A phenylalanine at the end of a helix marks one side of the binding site on SixA, a phosphohistidine phosphatase from Gammaproteobacteria. Beside it run a loop and a strand, and beyond them lie helices bearing leucines and arginines. The binder is a 71-residue minibinder.

Target sequence: MIVYLVRHGIAEDRGMAIPDSDRALTTDGIQKMHRIVSGLQRLDVQPAAIWTSPLRRTRETAEILAAGLGVNAVRLCDSLAPASSLDAVCAGLAGAPDSVMVVGHQPDLGELASRLLFGGQQGDSLPFKKGAVAKITWKDGDPTGRSRLEWFLTPAQLRLLGRSGG

Starting binder: MSITNRAYVRYYEEARRRGIVPRPVLSPSSAPASPRVLAAFEELARAQGLRLYELVDADGRVLAYVLDRER

Predicted complex (target, then binder):
């Protein structure tokens, strides 16, 4: 069982006229996310499905990932919205297909990773930068406290791999 | 450094308590992971002046790949 945790790409600042949920990726954020996808291809990242927070910046990130990784199964998950239910996300992962990519927000992704790796009793969260990706694995069933951190890469590392095009 | 990432620091501390140790990857052909994936990690290590390690349990099983400073 594999989960990839992805923090959305670089988004526009919150303006007075734009609700937070409607903040889009910047042009630079889009370009960087495409290069991150090229880096993920170098790492043989092939999720069977993508689950995304319903916010615009996470949906746009998920669309770029889906197109570049050849994923047809993209699903909106309200539980991935900021400050929602991490218990619902963990429960969903216990019944998930062989591999899933999850597109979300900080600090929720860091807290989700801590729950998967340590059972959530540690309190610390993994510090995802925008476009960072963690690969986490477990056997079958409930991943909580039973998962392993295969790797955690920064957006700069992923773009470096994508630059080479290898 | 990679250890300044607080989650990695805690992961290493817990791994040490469980007898999990880092082992340098010496050759892609000797590793259990895909040669393509290992080559990508080796490229990152070279570009950042780091070394590629595998975290190994007491039974010799590889649990993770990490990039860190040479010790």
């Amino acid at each position: 069982m594999i989960v990839y945790l992805v923090r959305h790409g670089i988004a526009e600042d919150r303006g007075m006229a734009i609700p937070d949920s409607d903040r889009a990726l910047t042009t630079d954020g889009i370009q960087k996310m495409h290069r991150i996808v090229s880096g993920l291809q170098r790492l043989d990242v092939q999720p069977a499905a993508i689950w995304t927070s319903p916010l615009r910046r996470t949906r746009e990130t998920a669309e770029i990932l889906a197109a570049g990784l050849g994923v047809n199964a993209v699903r909106l998950c309200d539980s991935l919205a900021p400050a929602s239910s991490l218990d619902a996300v963990c429960a969903g992962l216990a019944g998930a297909p062989d591999s899933v990519m999850v597109v979300g927000h900080q600090p929720d992704l860091g807290e989700l990773a801590s729950r998967l790796l340590f059972g959530g009793q540690q309190g610390d969260s993994l510090p995802f930068k925008k476009g960072a990706v963690a690969k986490i694995t477990w056997k079958d069933g409930d991943p909580t406290g039973r998962s392993r951190l295969e790797w955690f890469l920064t957006p700069a590392q992923l773009r470096l791999l994508g630059r080479s095009g290898g | 450094m990679s250890i300044t990432n607080r989650a990695y620091v805690r992961y290493y501390e817990e791994a040490r308590r469980r007898g999990i140790v880092p082992r340098p990857v010496l050759s892609p052909s000797s590793a259990p992971a895909s040669p393509r994936v290992l080559a990508a990690f080796e490229e990152l290590a070279r570009a950042q002046g780091l070394r590629l390690y595998e975290l190994v349990d007491a039974d010799g099983r590889v649990l993770a790949y990490v990039l860190d400073r040479e010790r």

Every structure here is computed, and the effect of each mutation is inferred from those predictions rather than measured.

At the start, the binder's first helix lies against target Phe118, Leu126 and Phe152. Its second helix covers target Leu43, Trp151, Leu160 and Leu161, and its third strand makes a backbone hydrogen bond with target Glu150. Each round mutates the running best, which is initially this design.

Round 1 changes Glu43 to Ala and Arg61 to Asn. Glu43, in the binder's second helix, forms a salt bridge with target Arg42, while Arg61, in a loop, has no stable contact. The double variant is predicted to be a weaker binder than the running best. It has no reliable docked position. Losing the salt bridge is a plausible cause, but the two mutations cannot be judged separately.

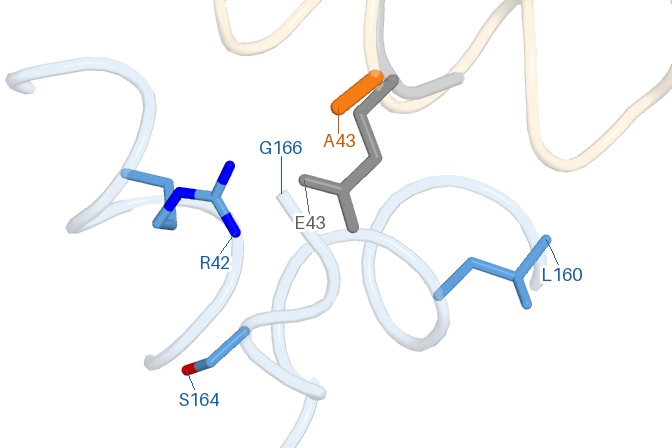
Glu43 to Ala near target Arg42 and Leu160, with the old side chain gray, the new one orange and target residues blue. In every panel, a dashed line is a polar contact in that particular model; the discussion ignores those that don't recur across predictions.

Round 2 changes Arg36 to Pro. This arginine of the second helix hydrogen bonds to the backbone of target Gln41 and pairs with target Asp44. According to the prediction, the variant binds worse than the running best. Its placement on the target is uncertain. Proline can make neither of arginine's polar interactions, which may explain the loss.

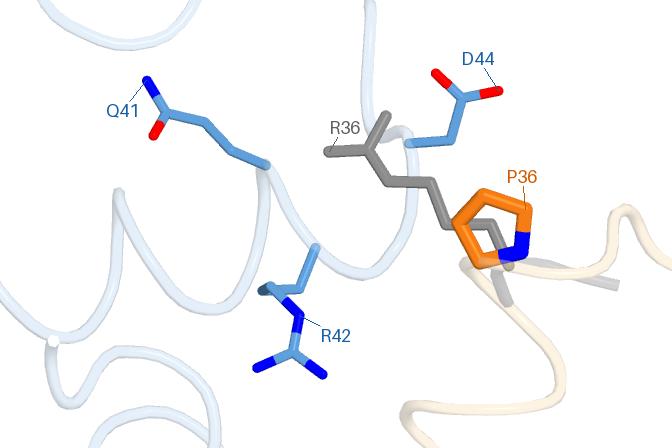
Arg36 to Pro, with target Gln41, Arg42 and Asp44.

Round 3 changes Tyr11 to Ala in the first helix, where the ring rests on target Phe118 and Leu149. This mutation is expected to hinder binding. No dependable complex emerges. A methyl group probably leaves bare the hydrophobic surface that the ring covered.

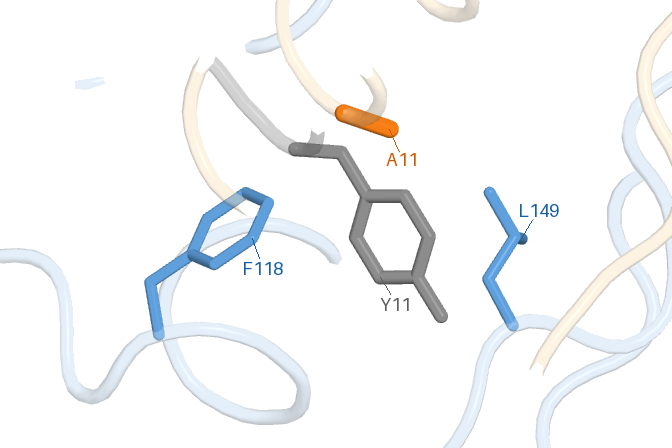
Tyr11 to Ala, with target Phe118 and Leu149.

Round 4 changes Arg10 to Met, also in the first helix. The arginine touches target Phe118 and hydrogen bonds to target Gln122. With methionine, the binder is predicted to rank alongside the running best. Met10 lies against target Leu126 and binder Ala7 reaches target Pro127, while binder Arg6 loses its salt bridge to target Asp124. Nonpolar gains may offset polar losses, and arginine stays.

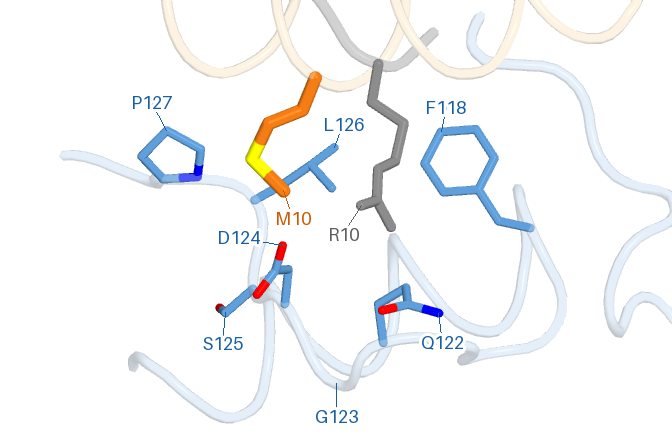
Arg10 to Met, with target Phe118, Gln122, Asp124 and Leu126.

Round 5 changes Pro32 to Leu, at a loop position with no lasting target contact. The predicted outcome is a gain of affinity, and Leu32 is carried forward. The leucine leans on target Glu150. Elsewhere, binder Arg18 engages target Phe118 and binder Leu63 makes a backbone hydrogen bond with target Leu149, although the first helix gives up some contacts, including the bridge to target Asp124. The benefit may come from this resettling as much as from the leucine's own packing.

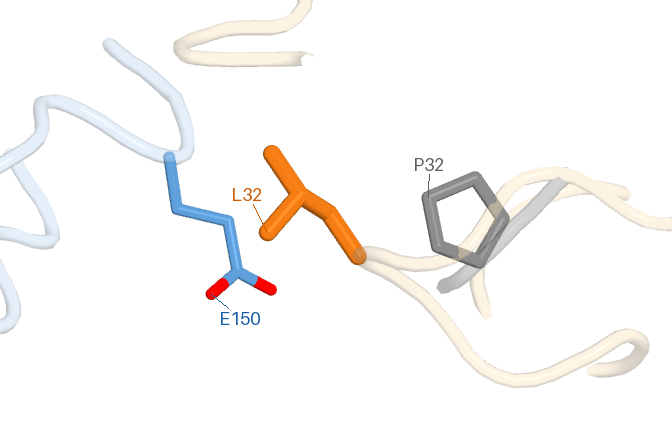
Pro32 to Leu beside target Glu150, with the old binder laid onto the new pose.

Round 6 changes Ala64 to Tyr in the third strand, where alanine now sits against target Leu149. The variant is modelled as a weaker binder than the running best. The tyrosine contacts target Glu150 instead. A small side chain may let the two strands approach more comfortably than a ring does.

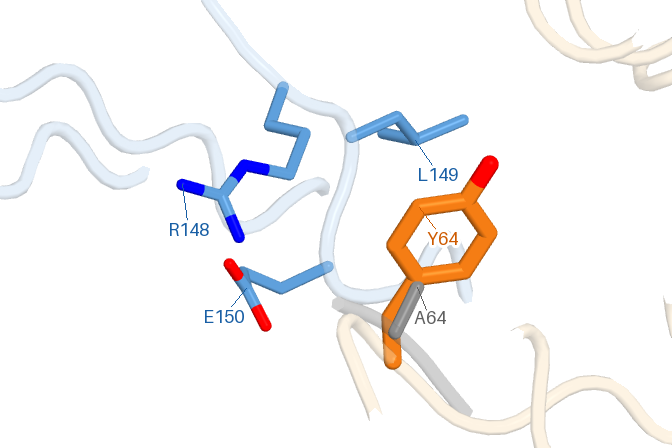
Ala64 to Tyr near target Arg148, Leu149 and Glu150, with the old binder laid onto the new pose.

Round 7 changes Ala47 to Glu, at a position in the second helix that has no regular partner on the target. According to the prediction, the variant binds better, and it becomes the running best. Glu47 forms a salt bridge with target Arg163. The longer, acidic side chain reaches a charge that alanine cannot, which apparently outweighs the loss of contacts between the binder's third strand and target Leu149.

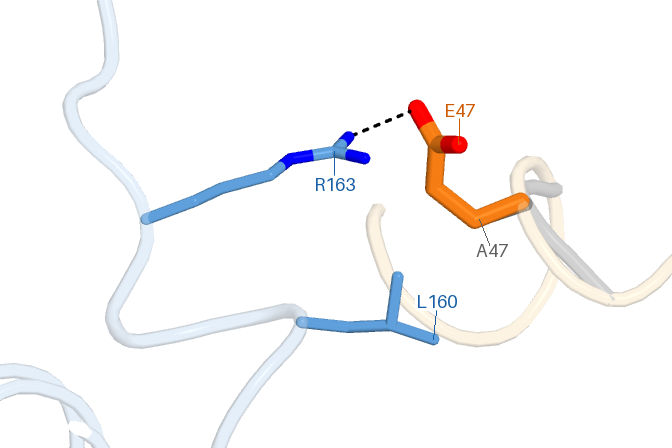
Ala47 to Glu, with target Leu160 and Arg163.

Round 8 changes the neighboring Gln48 to Val. The glutamine hydrogen bonds to target Gln157 and lies against both it and target Leu160. This mutation is predicted to hinder binding severely. Valine only grazes Leu160, and the binder shifts, losing contacts with target Phe118, Leu153 and Leu161. Short, branched and poorly suited to helices, valine probably cannot replace an amide that helps position the binder.

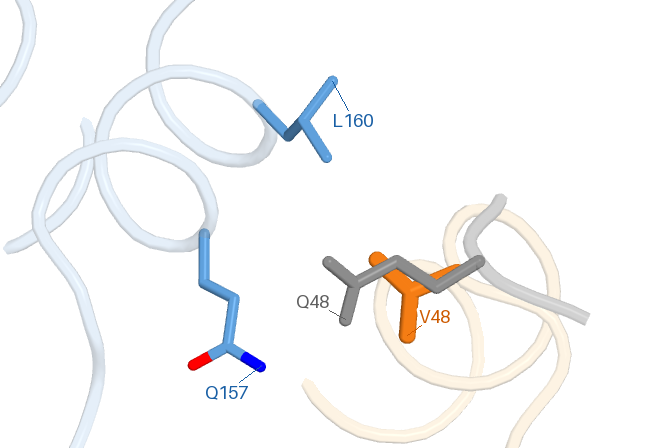
Gln48 to Val, with target Gln157 and Leu160.

Round 9 changes Arg6 to Glu in the first helix, where arginine by now just brushes target Pro127. With glutamate, the binder is expected to rank below the running best. Glu6 settles on Pro127 and binder Asn5 gains a hydrogen bond to the backbone of target Phe152, but the second helix loses packing against target Leu153 and Leu160. Gains at one end of the interface seem to be paid for at the other.

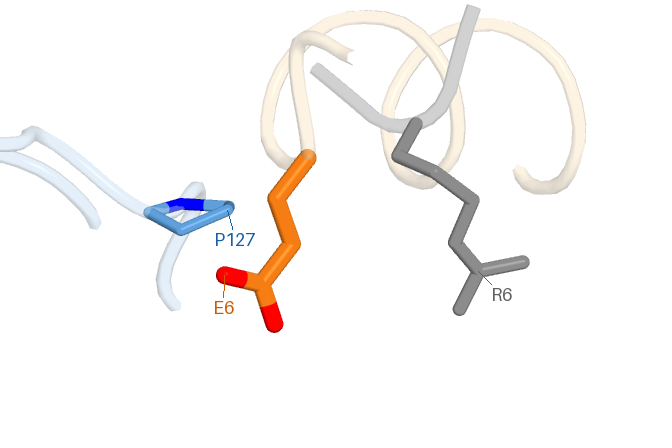
Arg6 to Glu, with target Pro127.

Round 10 changes Leu32 to Arg, replacing the loop residue that leans on target Glu150. The predicted outcome is a large loss of affinity. Although Glu150 might seem to invite a positive charge, the new side chain ends up near target Arg148. Repulsion between the arginines is the likely cost, and one that neither proline nor leucine incurs.

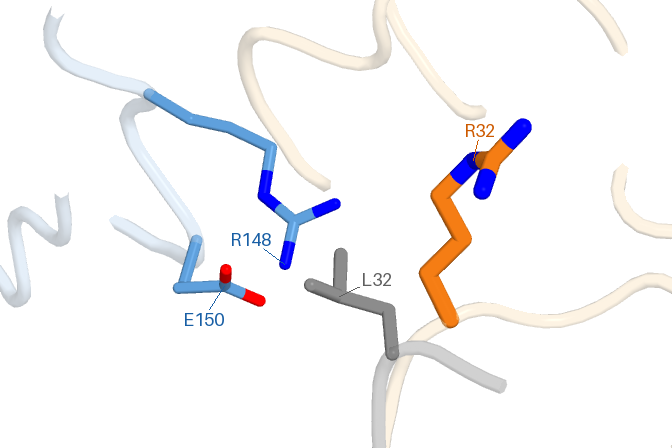
Leu32 to Arg, with target Arg148 and Glu150.

Round 11 changes Leu63 to Arg in the third strand, where leucine rests on target Arg148. The variant is computed to be a stronger binder and takes over as the running best. Arg63 hydrogen bonds to the backbone of target Leu117, Gly145 and Ser147, and its own backbone pairs with target Leu149. Binder Tyr11 and Ala15 gain packing, while binder Ala7, Tyr8 and Val37 lose some. Arginine probably succeeds so close to Arg148 because backbone carbonyls are there to accept its hydrogen bonds.

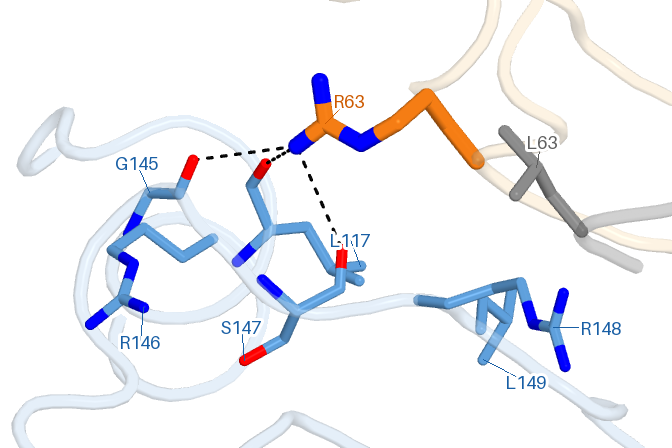
Leu63 to Arg, with target Leu117, Gly145, Ser147, Arg148 and Leu149.

Round 12 changes Tyr11 to His. The tyrosine now touches target Leu117, Phe118, Ser125, Leu126 and Leu149, and shares a backbone hydrogen bond with Ser125. According to the prediction, the variant binds worse than the running best. Histidine retains only Phe118 and Leu126, and binder Glu14 comes away from Phe118. Taken with the alanine result, this suggests that the site needs a large ring, less polar than histidine's.

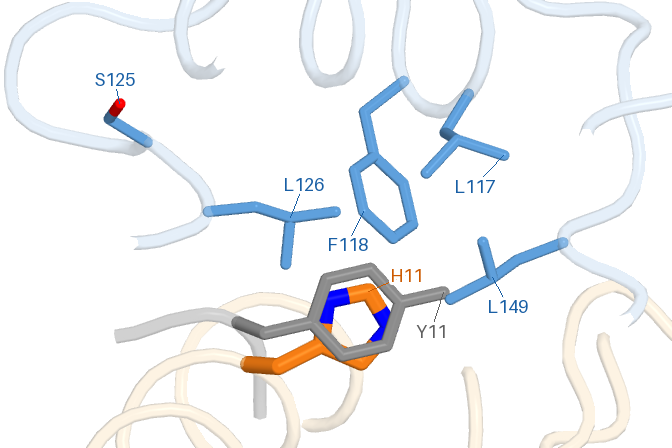
Tyr11 to His, with target Leu117, Phe118, Ser125, Leu126 and Leu149.

Round 13 changes Ala15 to Tyr, one helical turn further on, where alanine meets target Phe118. This mutation is expected to hinder binding. Tyr15 also contacts Phe118, but binder Tyr11 loses both that residue and target Leu117, and binder Tyr8 loses its hydrogen bond to target Phe152. The added ring appears to crowd the helix out of position, despite new contacts around target Asp44.

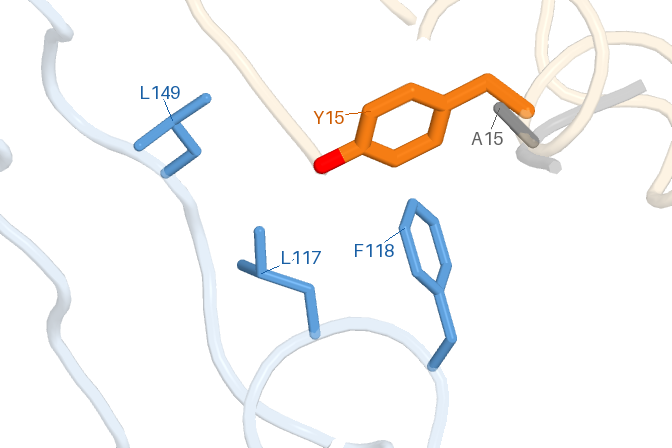
Ala15 to Tyr, with target Leu117, Phe118 and Leu149.

Round 14 changes Ala7 to Leu and Leu55 to Phe. Ala7, in the first helix, scarcely reaches target Pro127, and Leu55, in the second strand, has no consistent target contact. With both mutations, the binder is predicted to rank above the running best, and both are kept. Leu7 fits against target Pro127, Phe152 and Thr154, while Phe55 remains off the interface. Binder Arg10 gains target Ser125, and binder Tyr11 loses target Leu117 and Leu149. Better filling at position 7 is a reasonable explanation, but neither mutation is tested alone.

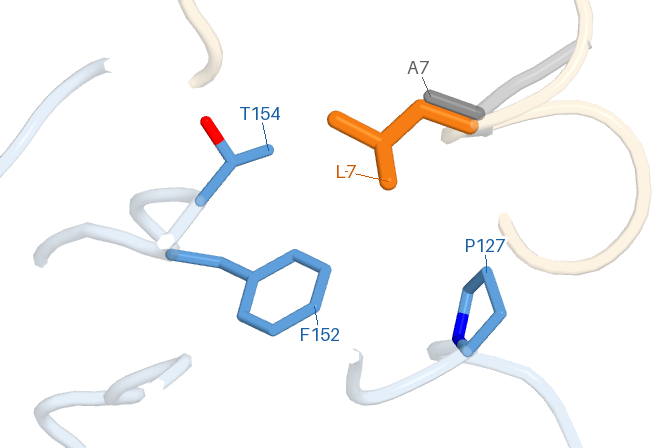
Ala7 to Leu, with target Pro127, Phe152 and Thr154.

Round 15 changes Leu50 to Val, in a loop that makes glancing contact with target Gln157. The predicted outcome is a loss of affinity. Valine has no steady contact, and far away, binder Tyr8 and Arg10 lose packing on the target loop from Asp124 to Leu126, while small gains appear elsewhere. The faint local contact does not readily explain the result.

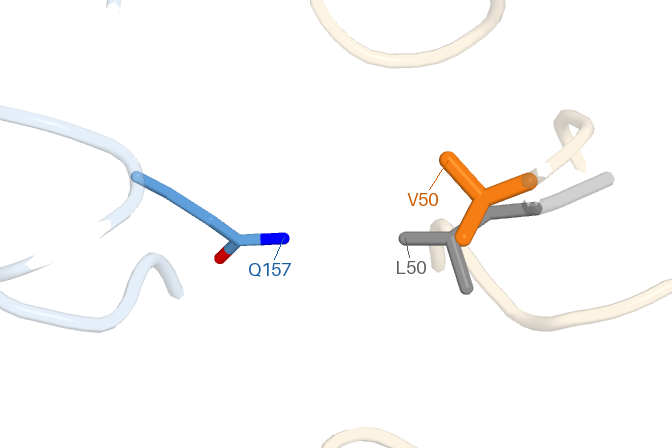
Leu50 to Val, with target Gln157.

Round 16 changes Ser34 to Glu, at a loop position without a stable target contact. In predicted binding, the variant is no different from the running best, so serine stays. Glu34 forms a salt bridge with target Lys135, and binder Arg36 gains contact with target Leu43. An exposed charge pair may barely repay the cost of displacing water.

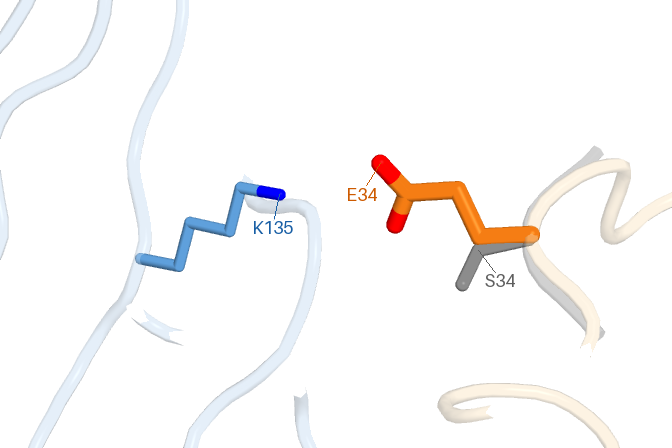
Ser34 to Glu, with target Lys135.

Round 17 changes Leu7 to Gln, replacing the side chain that lies against target Pro127, Phe152 and Thr154. According to the prediction, the variant binds about as well as the running best, and leucine is retained. Gln7 still touches Phe152 and adds a hydrogen bond to its backbone. That bond may compensate for the lost packing, so the position need not be hydrophobic.

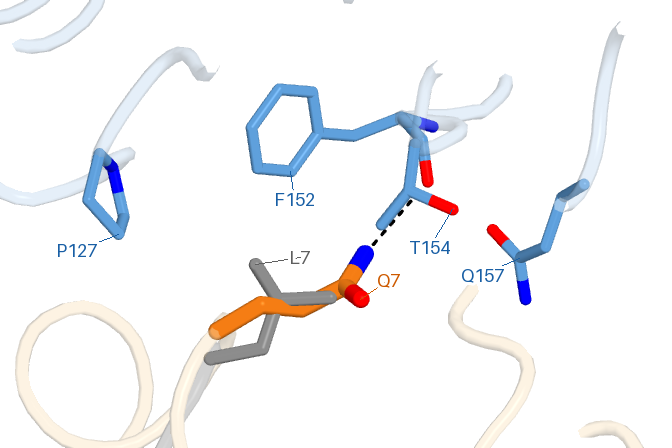
Leu7 to Gln, with target Pro127, Phe152, Thr154 and Gln157.

Round 18 changes Glu14 to Phe and Ala64 to Ile. Glu14, in the first helix, lies on target Phe118, and Ala64, in the third strand, touches target Leu149. Together, the mutations are predicted to hinder binding severely. The variant finds no trustworthy placement. Crowding is plausible at either site, given the earlier tyrosines at positions 15 and 64, but the loss cannot be assigned to one mutation.

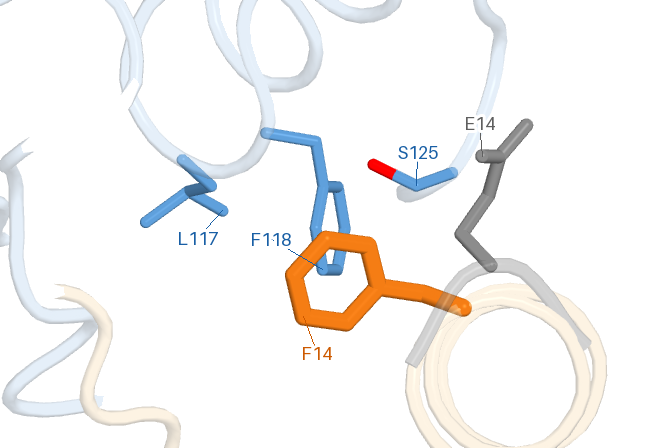
Glu14 to Phe near target Leu117, Phe118 and Ser125, with the variant laid onto the earlier design's pose.

The best design overall is the one from round 14, carrying Ala7 to Leu, Pro32 to Leu, Ala47 to Glu, Leu55 to Phe and Leu63 to Arg. It is predicted to bind far better than the start, and its interface is modelled with confidence.

Final binder: MSITNRLYVRYYEEARRRGIVPRPVLSPSSALASPRVLAAFEELAREQGLRLYEFVDADGRVRAYVLDRER

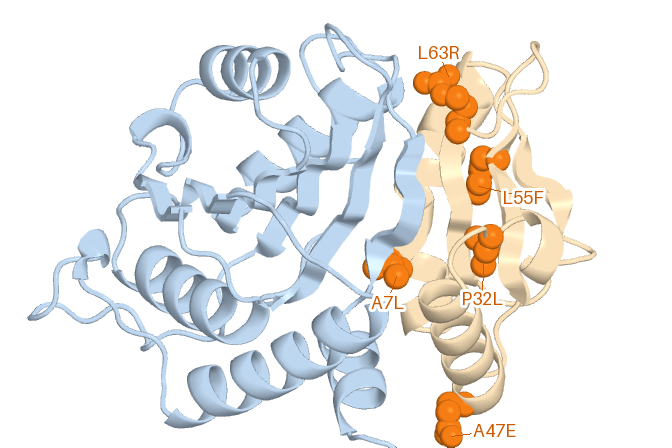
The whole final complex, with the target pale blue, the binder pale orange and side chains that differ from the start as orange spheres.

Against this target, the predictions favor a binder that holds three regions together. On the first helix, they favor tyrosine at position 11 against target Phe118 and Leu126, a small residue at 15, and leucine or glutamine at 7 beside target Phe152. Binder Tyr8, never mutated, also bonds to the Phe152 backbone. On the third strand, they favor arginine at 63 to reach the target's backbone carbonyls and alanine at 64 against target Leu149. On the second helix, they favor polar side chains around the contact between binder Leu44 and target Leu160 and Leu161: arginine at 36, glutamine at 48 for target Gln157, glutamate at 47 and, less certainly, glutamate at 43 for target Arg42. In the loops, leucine is preferred at 32 and 50. The initial contacts of binder Leu32 with target Glu150 and binder Glu47 with target Arg163 are not evident in the final model, where Glu47 rests on target Leu160, so those particular pairings are less secure.

The predictions argue against shrinking Tyr11, adding bulk at 15 or 64, and placing proline at 36, glutamate at 6 or valine at 48 or 50. They also disfavor a positive charge near target Arg148 unless it has hydrogen bond acceptors within reach.